The target is a HicB family antitoxin of a type II toxin-antitoxin system from Dehalococcoides mccartyi.

Target sequence: MKTISKNLDYYMELPYTVVIEPDEDNDGGTYFVARILEIPDCMGDGDTPAESLESLAIHKRMWLEAQLADESYIPEPQQKFSGKFNVRVGSDLHRKLSKTAAMQDMSLNQFVTEKLAEAVGNP

Starting binder, a nanobody numbered sequentially along its chain: QLQLVESGGGLVQAGGSMRLSCAASGTIRKYFLGWHRQAPGKQRELVAKIYFSFTEYDDSVKGRFTISRDNTKNTVYLQMNSLKVEDTAVYYCAATSVFSPGETYWGQGTQVTVSS

Here is the predicted structure of the unmutated complex.
Amino acid sequence: MKTISKNLDYYMELPYTVVIEPDEDNDGGTYFVARILEIPDCMGDGDTPAESLESLAIHKRMWLEAQLADESYIPEPQQKFSGKFNVRVGSDLHRKLSKTAAMQDMSLNQFVTEKLAEAVGNP
Amino acid sequence: QLQLVESGGGLVQAGGSMRLSCAASGTIRKYFLGWHRQAPGKQRELVAKIYFSFTEYDDSVKGRFTISRDNTKNTVYLQMNSLKVEDTAVYYCAATSVFSPGETYWGQGTQVTVSS
Repeated sequence: MKTISKNLDYYMELPYTVVIEPDEDNDGGTYFVARILEIPDCMGDGDTPAESLESLAIHKRMWLEAQLADESYIPEPQQKFSGKFNVRVGSDLHRKLSKTAAMQDMSLNQFVTEKLAEAVGNP
Repeated sequence: QLQLVESGGGLVQAGGSMRLSCAASGTIRKYFLGWHRQAPGKQRELVAKIYFSFTEYDDSVKGRFTISRDNTKNTVYLQMNSLKVEDTAVYYCAATSVFSPGETYWGQGTQVTVSS
């Protein structure tokens, strides 16, 4: 069994989730903030989205180098999700969900997907 | 041109605490910010640096000094606790441009003297 080495190159290649959002400074000017969701301390900014990503990449490399040198914890992104999972809801709820979906002319999957999206804030 | 002005230095007894401030003439968002010090007869050495949440410290000050910044005030701080006589030096604020390598701006320095 081969153990994967977790060096700088390993982490730089991981599929971290990057979010870019505009922000306003105290002078009313607009800039962009890029951040890594899985590493909340890892951020960058710039006058354009591209600059914010470049700033973030510099910060990410420096942050990782420091954590590796100190042998400190480094979060890793979640594995890619297939969109399929198993849930055991019991026969009574299963019946109610099926009936309710049918009354709305929806498949069970469509109905459950819509309600799960609502539950996590995806209206 | 970014201008940097340090303040907060002075005389302190060993074991005491002191906070240095460095006010910038403009936004500090795009800079590596740091504190350096130069003791008598020695070369200037990095004490601490910060970029967003990334911080790095010289081994001699780890656990005693904390660098921080406030982008809304364009100010960087150095909190110095458990001060030792060997921390006596002129402390300089520095800002290095992330996007224009080789551009480093320095403050005039502030004297910190730790008495036994």

Every structure described here, and every gain or loss in binding, is a computational estimate rather than a measurement.

Q: Does Arg29Gly + Phe52Leu make this nanobody a better binder?

A: No, it is predicted to be a worse one. In the starting design, Arg29 in CDR1 lies against target Tyr31 and forms a salt bridge with target Asp45, while Phe52 in CDR2 covers target Met43, Gly44, Asp45 and His59. The variant has no reliable pose. Both substitutions remove contact surface, so either could be responsible. The starting design remains the reference, the best so far and the basis of the next trial.

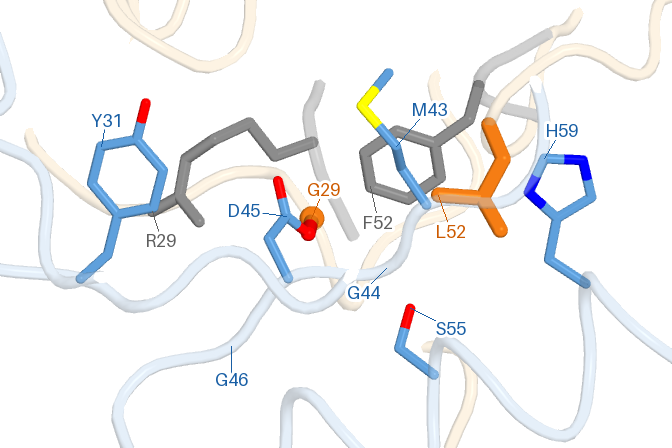
Arg29Gly + Phe52Leu is shown with old side chains in gray, new ones in orange, and target residues including Tyr31, Met43 and Asp45 in blue. Here and below, any dashes link polar atoms that lie close in one sampled model; the discussion ignores those that don't recur across predictions.

Q: Would Arg29His + Phe54Gly disrupt binding to the target?

A: Yes, modelled binding is disrupted, and the variant cannot be placed with confidence. Histidine is shorter than arginine and usually uncharged, while glycine removes the CDR2 ring that rests on target Met62 and Ala66. Losing that hydrophobic contact is a plausible cause, although this trial cannot separate the two substitutions.

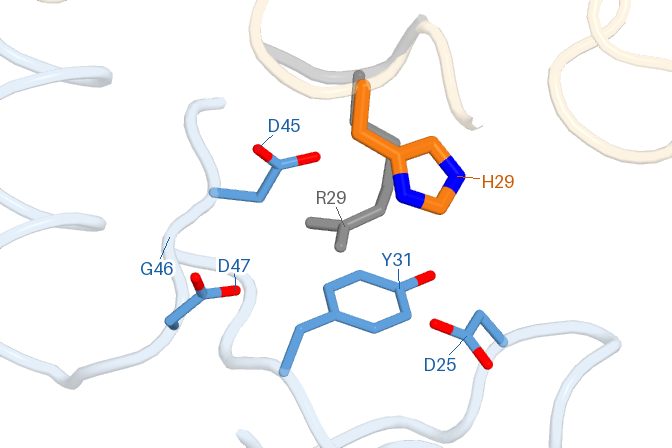
Arg29His is overlaid on the reference pose near target Tyr31, Asp45 and Asp47.

Q: Is binding to the target enhanced in the Arg29His + Phe54Ser variant?

A: No, it is predicted to be diminished. No dependable pose emerges. Serine is less flexible than glycine, but it is small and polar, and probably cannot cover target Met62 and Ala66 as the binder's Phe54 does. The histidine's contribution is again unresolved.

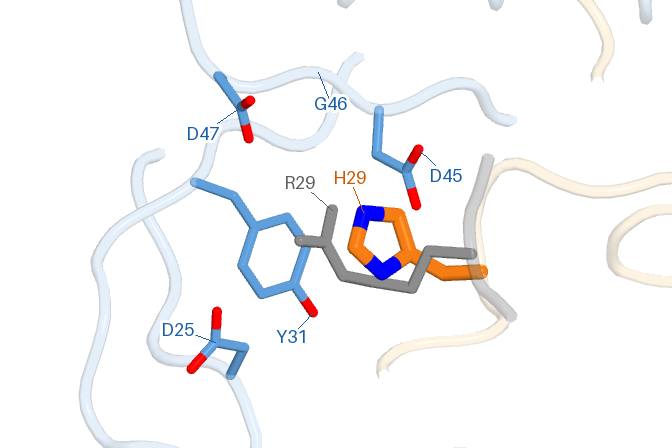
Arg29His appears with target Asp25, Tyr31, Asp45 and Asp47.

Q: What consequence does Arg29Ile + Phe54Leu have for binding?

A: Computed binding becomes weaker, and the binder's placement is uncertain. Isoleucine offers no polar group to target Asp45. Leucine stays hydrophobic but lacks the flat ring that meets target Met62. Either difference may matter, and the starting design is still the reference.

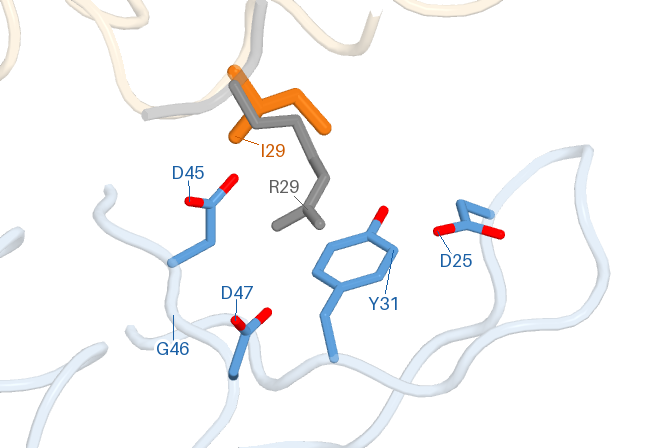
Arg29Ile is laid onto the reference pose beside target Tyr31 and Asp45.

Q: Does Arg29His + Lys30Gly make the nanobody a better binder?

A: Yes, the prediction is that it does. The salt bridges from binder Arg29 to target Asp45 and from binder Lys30 to target Asp47 both disappear. However, His29 still lies against target Tyr31 and Asp45, and the backbone of Gly30 now hydrogen bonds to that same aspartate.

CDR2 adjusts too. Its Tyr51 gives up a hydrogen bond to target Ser55, settles against target Gly44, and hydrogen bonds to both the backbone and side chain of target Asp45. Binder Phe52 loses touch with target His59. The new bonds around the aspartate seem to outweigh the losses, though neither substitution can take sole credit. This variant becomes the reference.

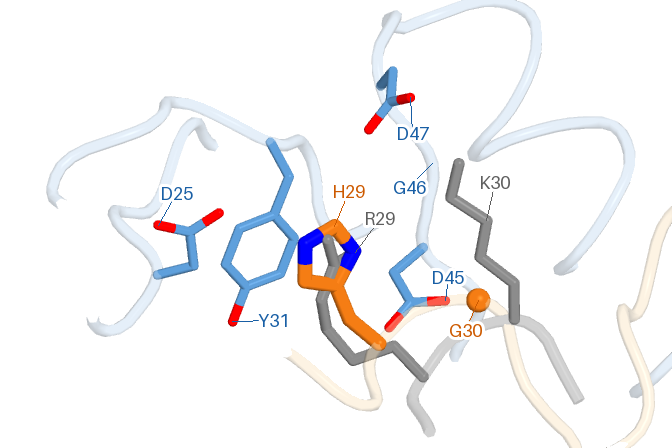
Arg29His + Lys30Gly is drawn with target Tyr31, Asp45, Gly46 and Asp47.

Q: Would Gly30Ile + Ser53Ile disrupt binding to the target?

A: Yes, predicted binding is severely disrupted, with no trustworthy pose. In the reference, binder Gly30 bonds through its backbone to target Asp45, and binder Ser53 touches target Asp41 and hydrogen bonds to its backbone. Bulky, branched isoleucine could restrict the loop at the first position, and it has no hydroxyl to offer at the second.

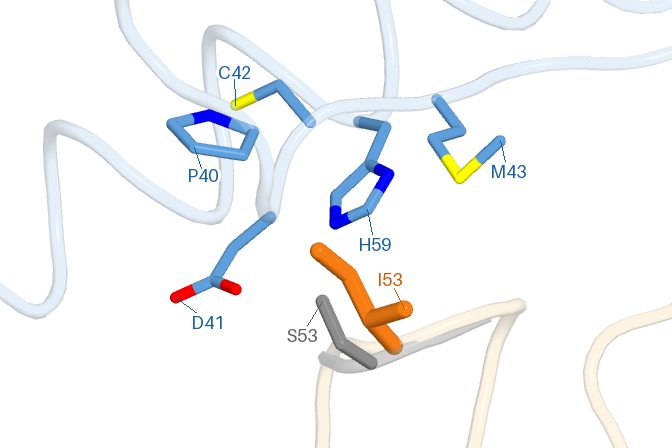
Ser53Ile is superimposed on the reference pose near target Asp41, Cys42 and Met43.

Q: Is binding to the target enhanced in the Val98Leu variant?

A: Yes, modelled binding is greatly enhanced. Leu98 in CDR3 meets the same helical residues as valine, target Ser55 and Ile58. Elsewhere, binder Phe99 gains contact with target Ser55, and binder His29 gains a hydrogen bond to target Asp45 and contact with target Gly46. Leucine's extra reach probably fills the space against the helix better and seats the neighbouring loops. The substitution joins the reference.

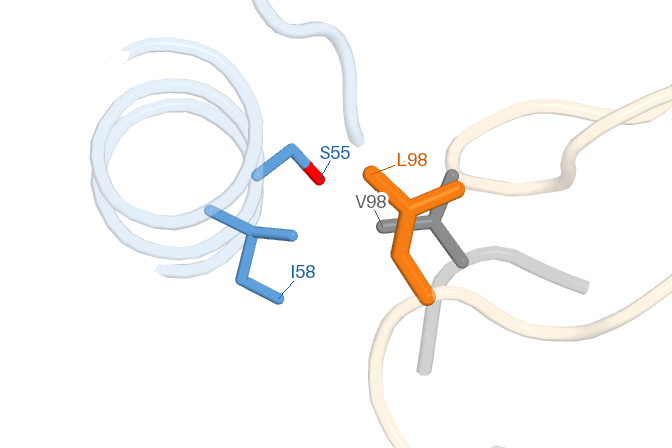
Val98Leu is shown beside target Ser55 and Ile58.

Q: What consequence does Phe54Leu have for binding?

A: Binding is predicted to become much weaker. The reference's Phe54 rests on target Met62, and with leucine there the binder finds no convincing placement. Because this substitution comes alone, it suggests that hydrophobicity is not enough here. Aromatic rings pair well with methionine's sulfur and provide a broader face than leucine can.

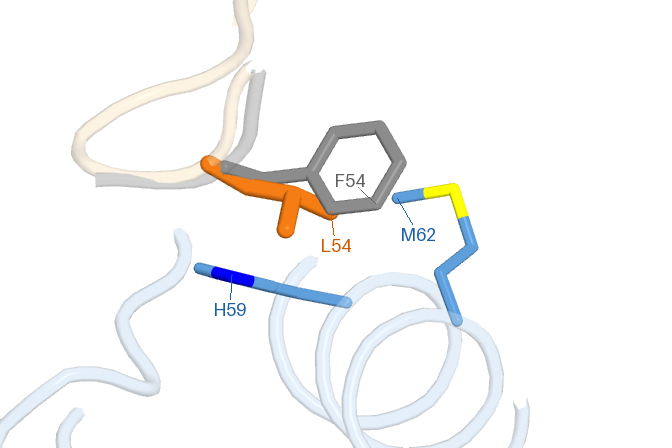
Phe54Leu is overlaid on the reference pose with target His59 and Met62.

Q: Does Phe32Met + Phe52Ile make the nanobody a better binder?

A: No, a far worse one by prediction. Binder Phe32 touches target Met62, and binder Phe52 lies along the target strand from Met43 to Asp45. The variant's pose is unresolved. A flat ring may suit the backbone exposed at target Gly44 better than a branched side chain does, but two rings are lost together and their roles cannot be separated.

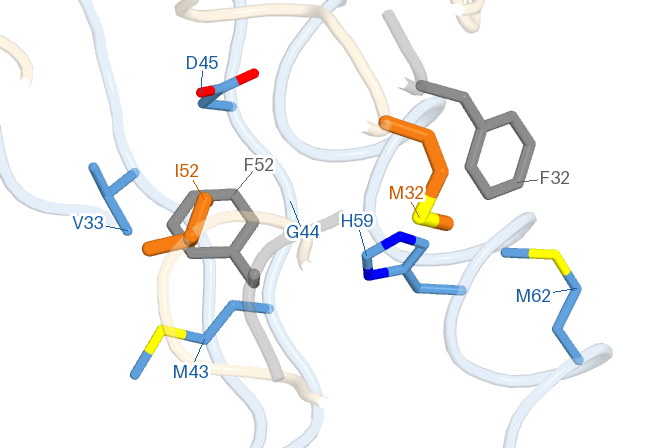
Phe32Met + Phe52Ile appears with target Met43, Gly44, Asp45 and Met62.

Q: Would His29Asn + Leu98Asn disrupt binding to the target?

A: Yes, computed binding is badly disrupted, and no reliable complex results. Asparagine might imitate the hydrogen bond from binder His29 to target Asp45, but it has no ring to set against target Tyr31. At binder position 98, it would bring a polar amide to hydrophobic target Ile58, probably a poor match.

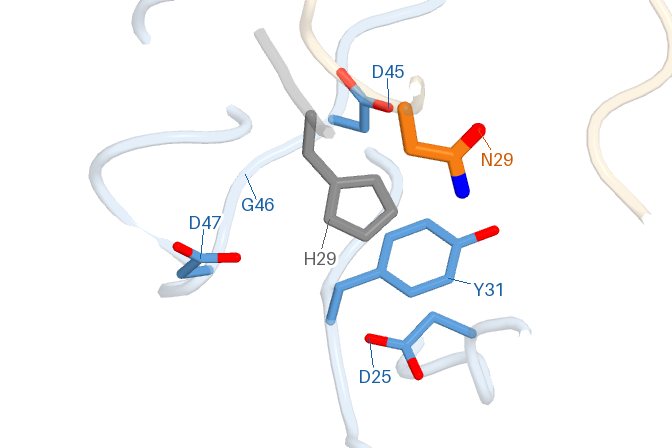
His29Asn is laid onto the reference pose near target Tyr31, Asp45 and Gly46.

Q: Is binding to the target enhanced in the His29Arg variant?

A: No, it is predicted to be sharply diminished. The restored arginine still touches target Tyr31 and forms salt bridges with target Asp25, Asp45 and Asp47, but the whole binder shifts. Its Phe52 and Phe54 pick up target Val33 and Arg35, respectively, and its Arg69 pairs with target Asp23.

Meanwhile, binder Gly30 loses its bond to target Asp45, binder Phe32 leaves target Met62, and binder Tyr51 leaves target Gly44. Arginine apparently draws this design out of a better-fitting arrangement, so added salt bridges need not mean improvement. The reference keeps His29.

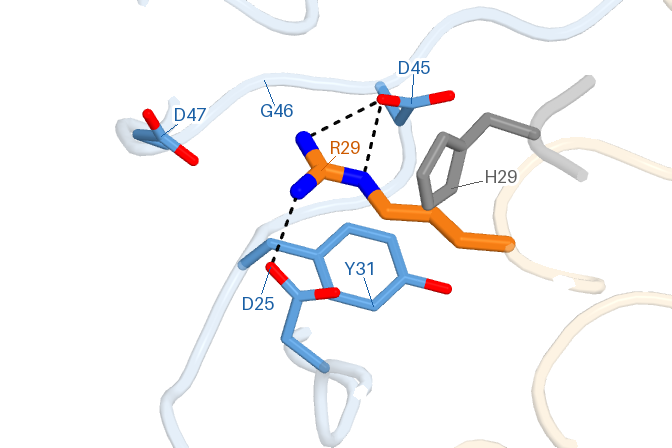
His29Arg is shown with target Asp25, Tyr31, Asp45 and Asp47, with the old binder laid onto the new pose.

Q: What consequence does Ser53Met + Phe99Leu have for binding?

A: Modelled binding becomes far weaker. Methionine lacks the hydroxyl that binder Ser53 presents to the backbone of target Asp41. Leucine has less surface than binder Phe99, which spans target Glu51, Glu54 and Ser55. Both are plausible costs, but the variant's placement is too uncertain to show what replaces those contacts.

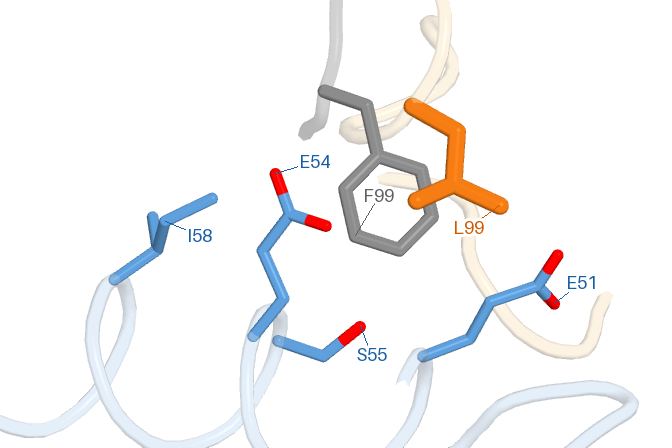
Phe99Leu is superimposed on the reference pose beside target Glu51, Glu54, Ser55 and Ile58.

Q: Does His29Ile + Leu98His make the nanobody a better binder?

A: No, it is expected to be a much worse one, and it has no settled pose. An isoleucine side chain cannot hydrogen bond to target Asp45, while histidine would put a polar ring where leucine meets target Ser55 and Ile58. Each site seems to receive chemistry better suited to the other.

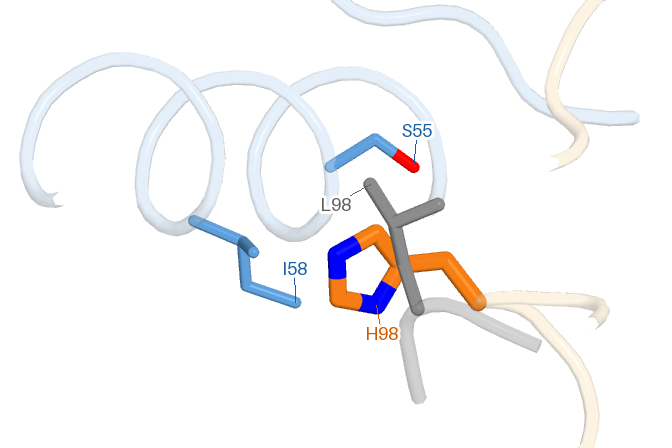
Leu98His is overlaid on the reference pose with target Ser55 and Ile58.

Q: Would Thr27Arg + Phe99Leu disrupt binding to the target?

A: Yes, heavy disruption is predicted. Binder Thr27 in CDR1 touches target Asp25 and hydrogen bonds to target Asp27. Arginine would complement their charge, yet the variant cannot be positioned reliably. Both trials containing Phe99Leu fare badly, which casts suspicion on removing that ring from the target helix, although neither tests it alone.

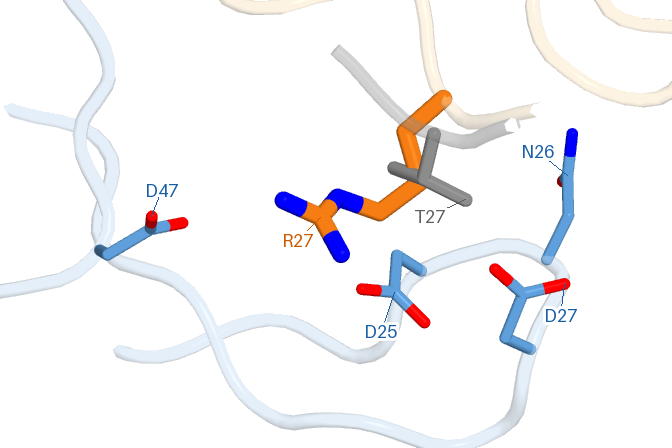
Thr27Arg is laid onto the reference pose near target Asp25, Asn26, Asp27 and Asp47.

Q: Is binding to the target enhanced in the Tyr51Phe variant?

A: No, computed binding is greatly diminished. Binder Tyr51 sits against target Gly44, Asp45 and His59, and hydrogen bonds to the aspartate's backbone and side chain. Phenylalanine keeps the ring and lacks only the hydroxyl, yet no credible pose remains. Those hydrogen bonds therefore appear to anchor the reference.

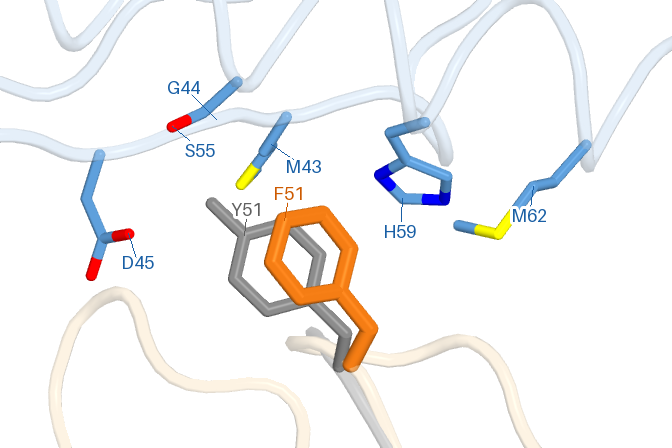
Tyr51Phe is superimposed on the reference pose with target Gly44, Asp45, Ser55 and His59.

Q: What consequence does Ile28Thr + Ser100Asp have for binding?

A: Predicted binding becomes stronger. Ile28 in CDR1 only grazes target Asp45, and Thr28 makes no lasting contact with the target. Neither serine nor aspartate at position 100 in CDR3 engages it consistently, and binder His29 loses its contact with target Gly46. The contacts do not explain this gain. Both substitutions are carried into the reference.

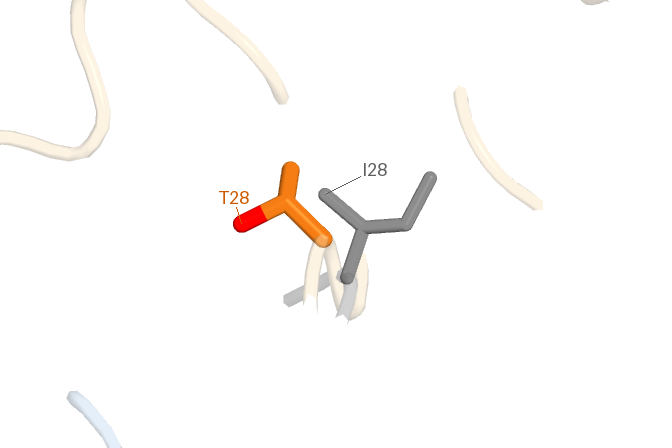
Ile28Thr is shown with no target residue close enough to be drawn.

Q: Does Ser53Asp + Leu98Lys make the nanobody a better binder?

A: No, it is modelled as a far worse one, with an uncertain pose. Aspartate would bring negative charge next to target Asp41, where serine makes a hydrogen bond. Lysine would bring positive charge to leucine's place against target Ser55 and Ile58. Repulsion at the first site, a buried charge at the second, or both could account for the loss. The reference is unchanged.

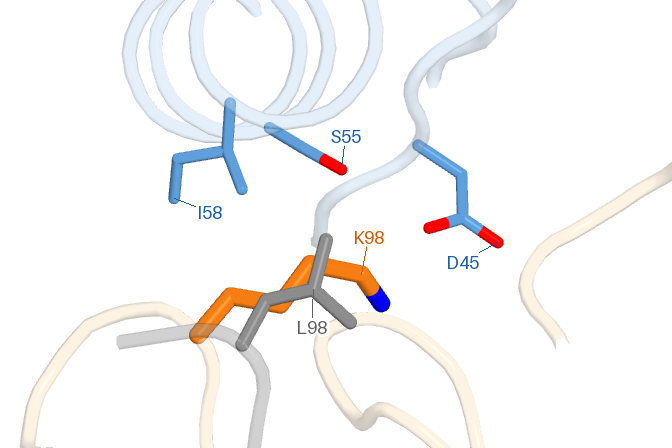
Leu98Lys appears with target Asp45, Ser55 and Ile58.

The best design overall carries Ile28Thr + Arg29His + Lys30Gly + Val98Leu + Ser100Asp. It is predicted to bind far better than the starting nanobody, and its interface is modelled with moderate confidence.

Final sequence: QLQLVESGGGLVQAGGSMRLSCAASGTTHGYFLGWHRQAPGKQRELVAKIYFSFTEYDDSVKGRFTISRDNTKNTVYLQMNSLKVEDTAVYYCAATSLFDPGETYWGQGTQVTVSS

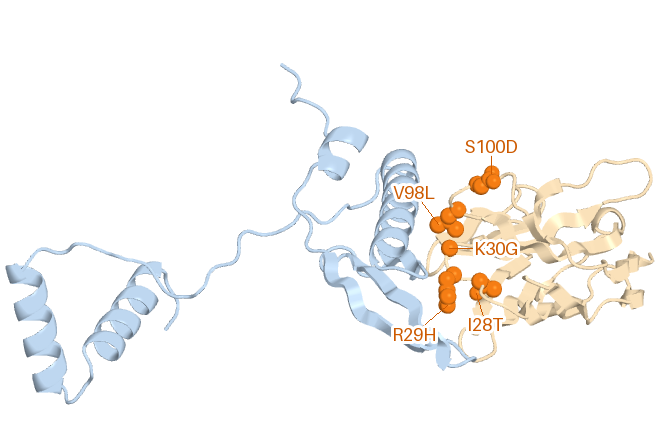
The whole final complex shows the target in pale blue and the binder in pale orange, with side chains that differ from the start as orange spheres.

The predictions favor a binder that holds the target strand around Asp45 with hydrogen bonds and covers the nearby helix with hydrophobic side chains. At the strand, the binder does best with the hydroxyl-bearing ring of Tyr51, and with compact His29 beside the hydrogen-bonding backbone of Gly30. At the helix, they favor aromatic Phe54 against target Met62, and leucine over the shorter valine at binder position 98, against target Ser55 and Ile58.

Evidence from paired substitutions is less certain. It supports keeping the binder's rings at Phe32, Phe52 and Phe99, and its small, polar Ser53 beside target Asp41. Binder Thr28 and Asp100 are favored together, for reasons that remain unclear.

The predictions discourage replacing interface rings with aliphatic or tiny side chains, putting polar or charged residues at binder position 98, and adding bulk or negative charge at binder position 53. They also discourage arginine at binder position 29 once the hydrogen bonds around target Asp45 are in place, however inviting the acidic surface looks.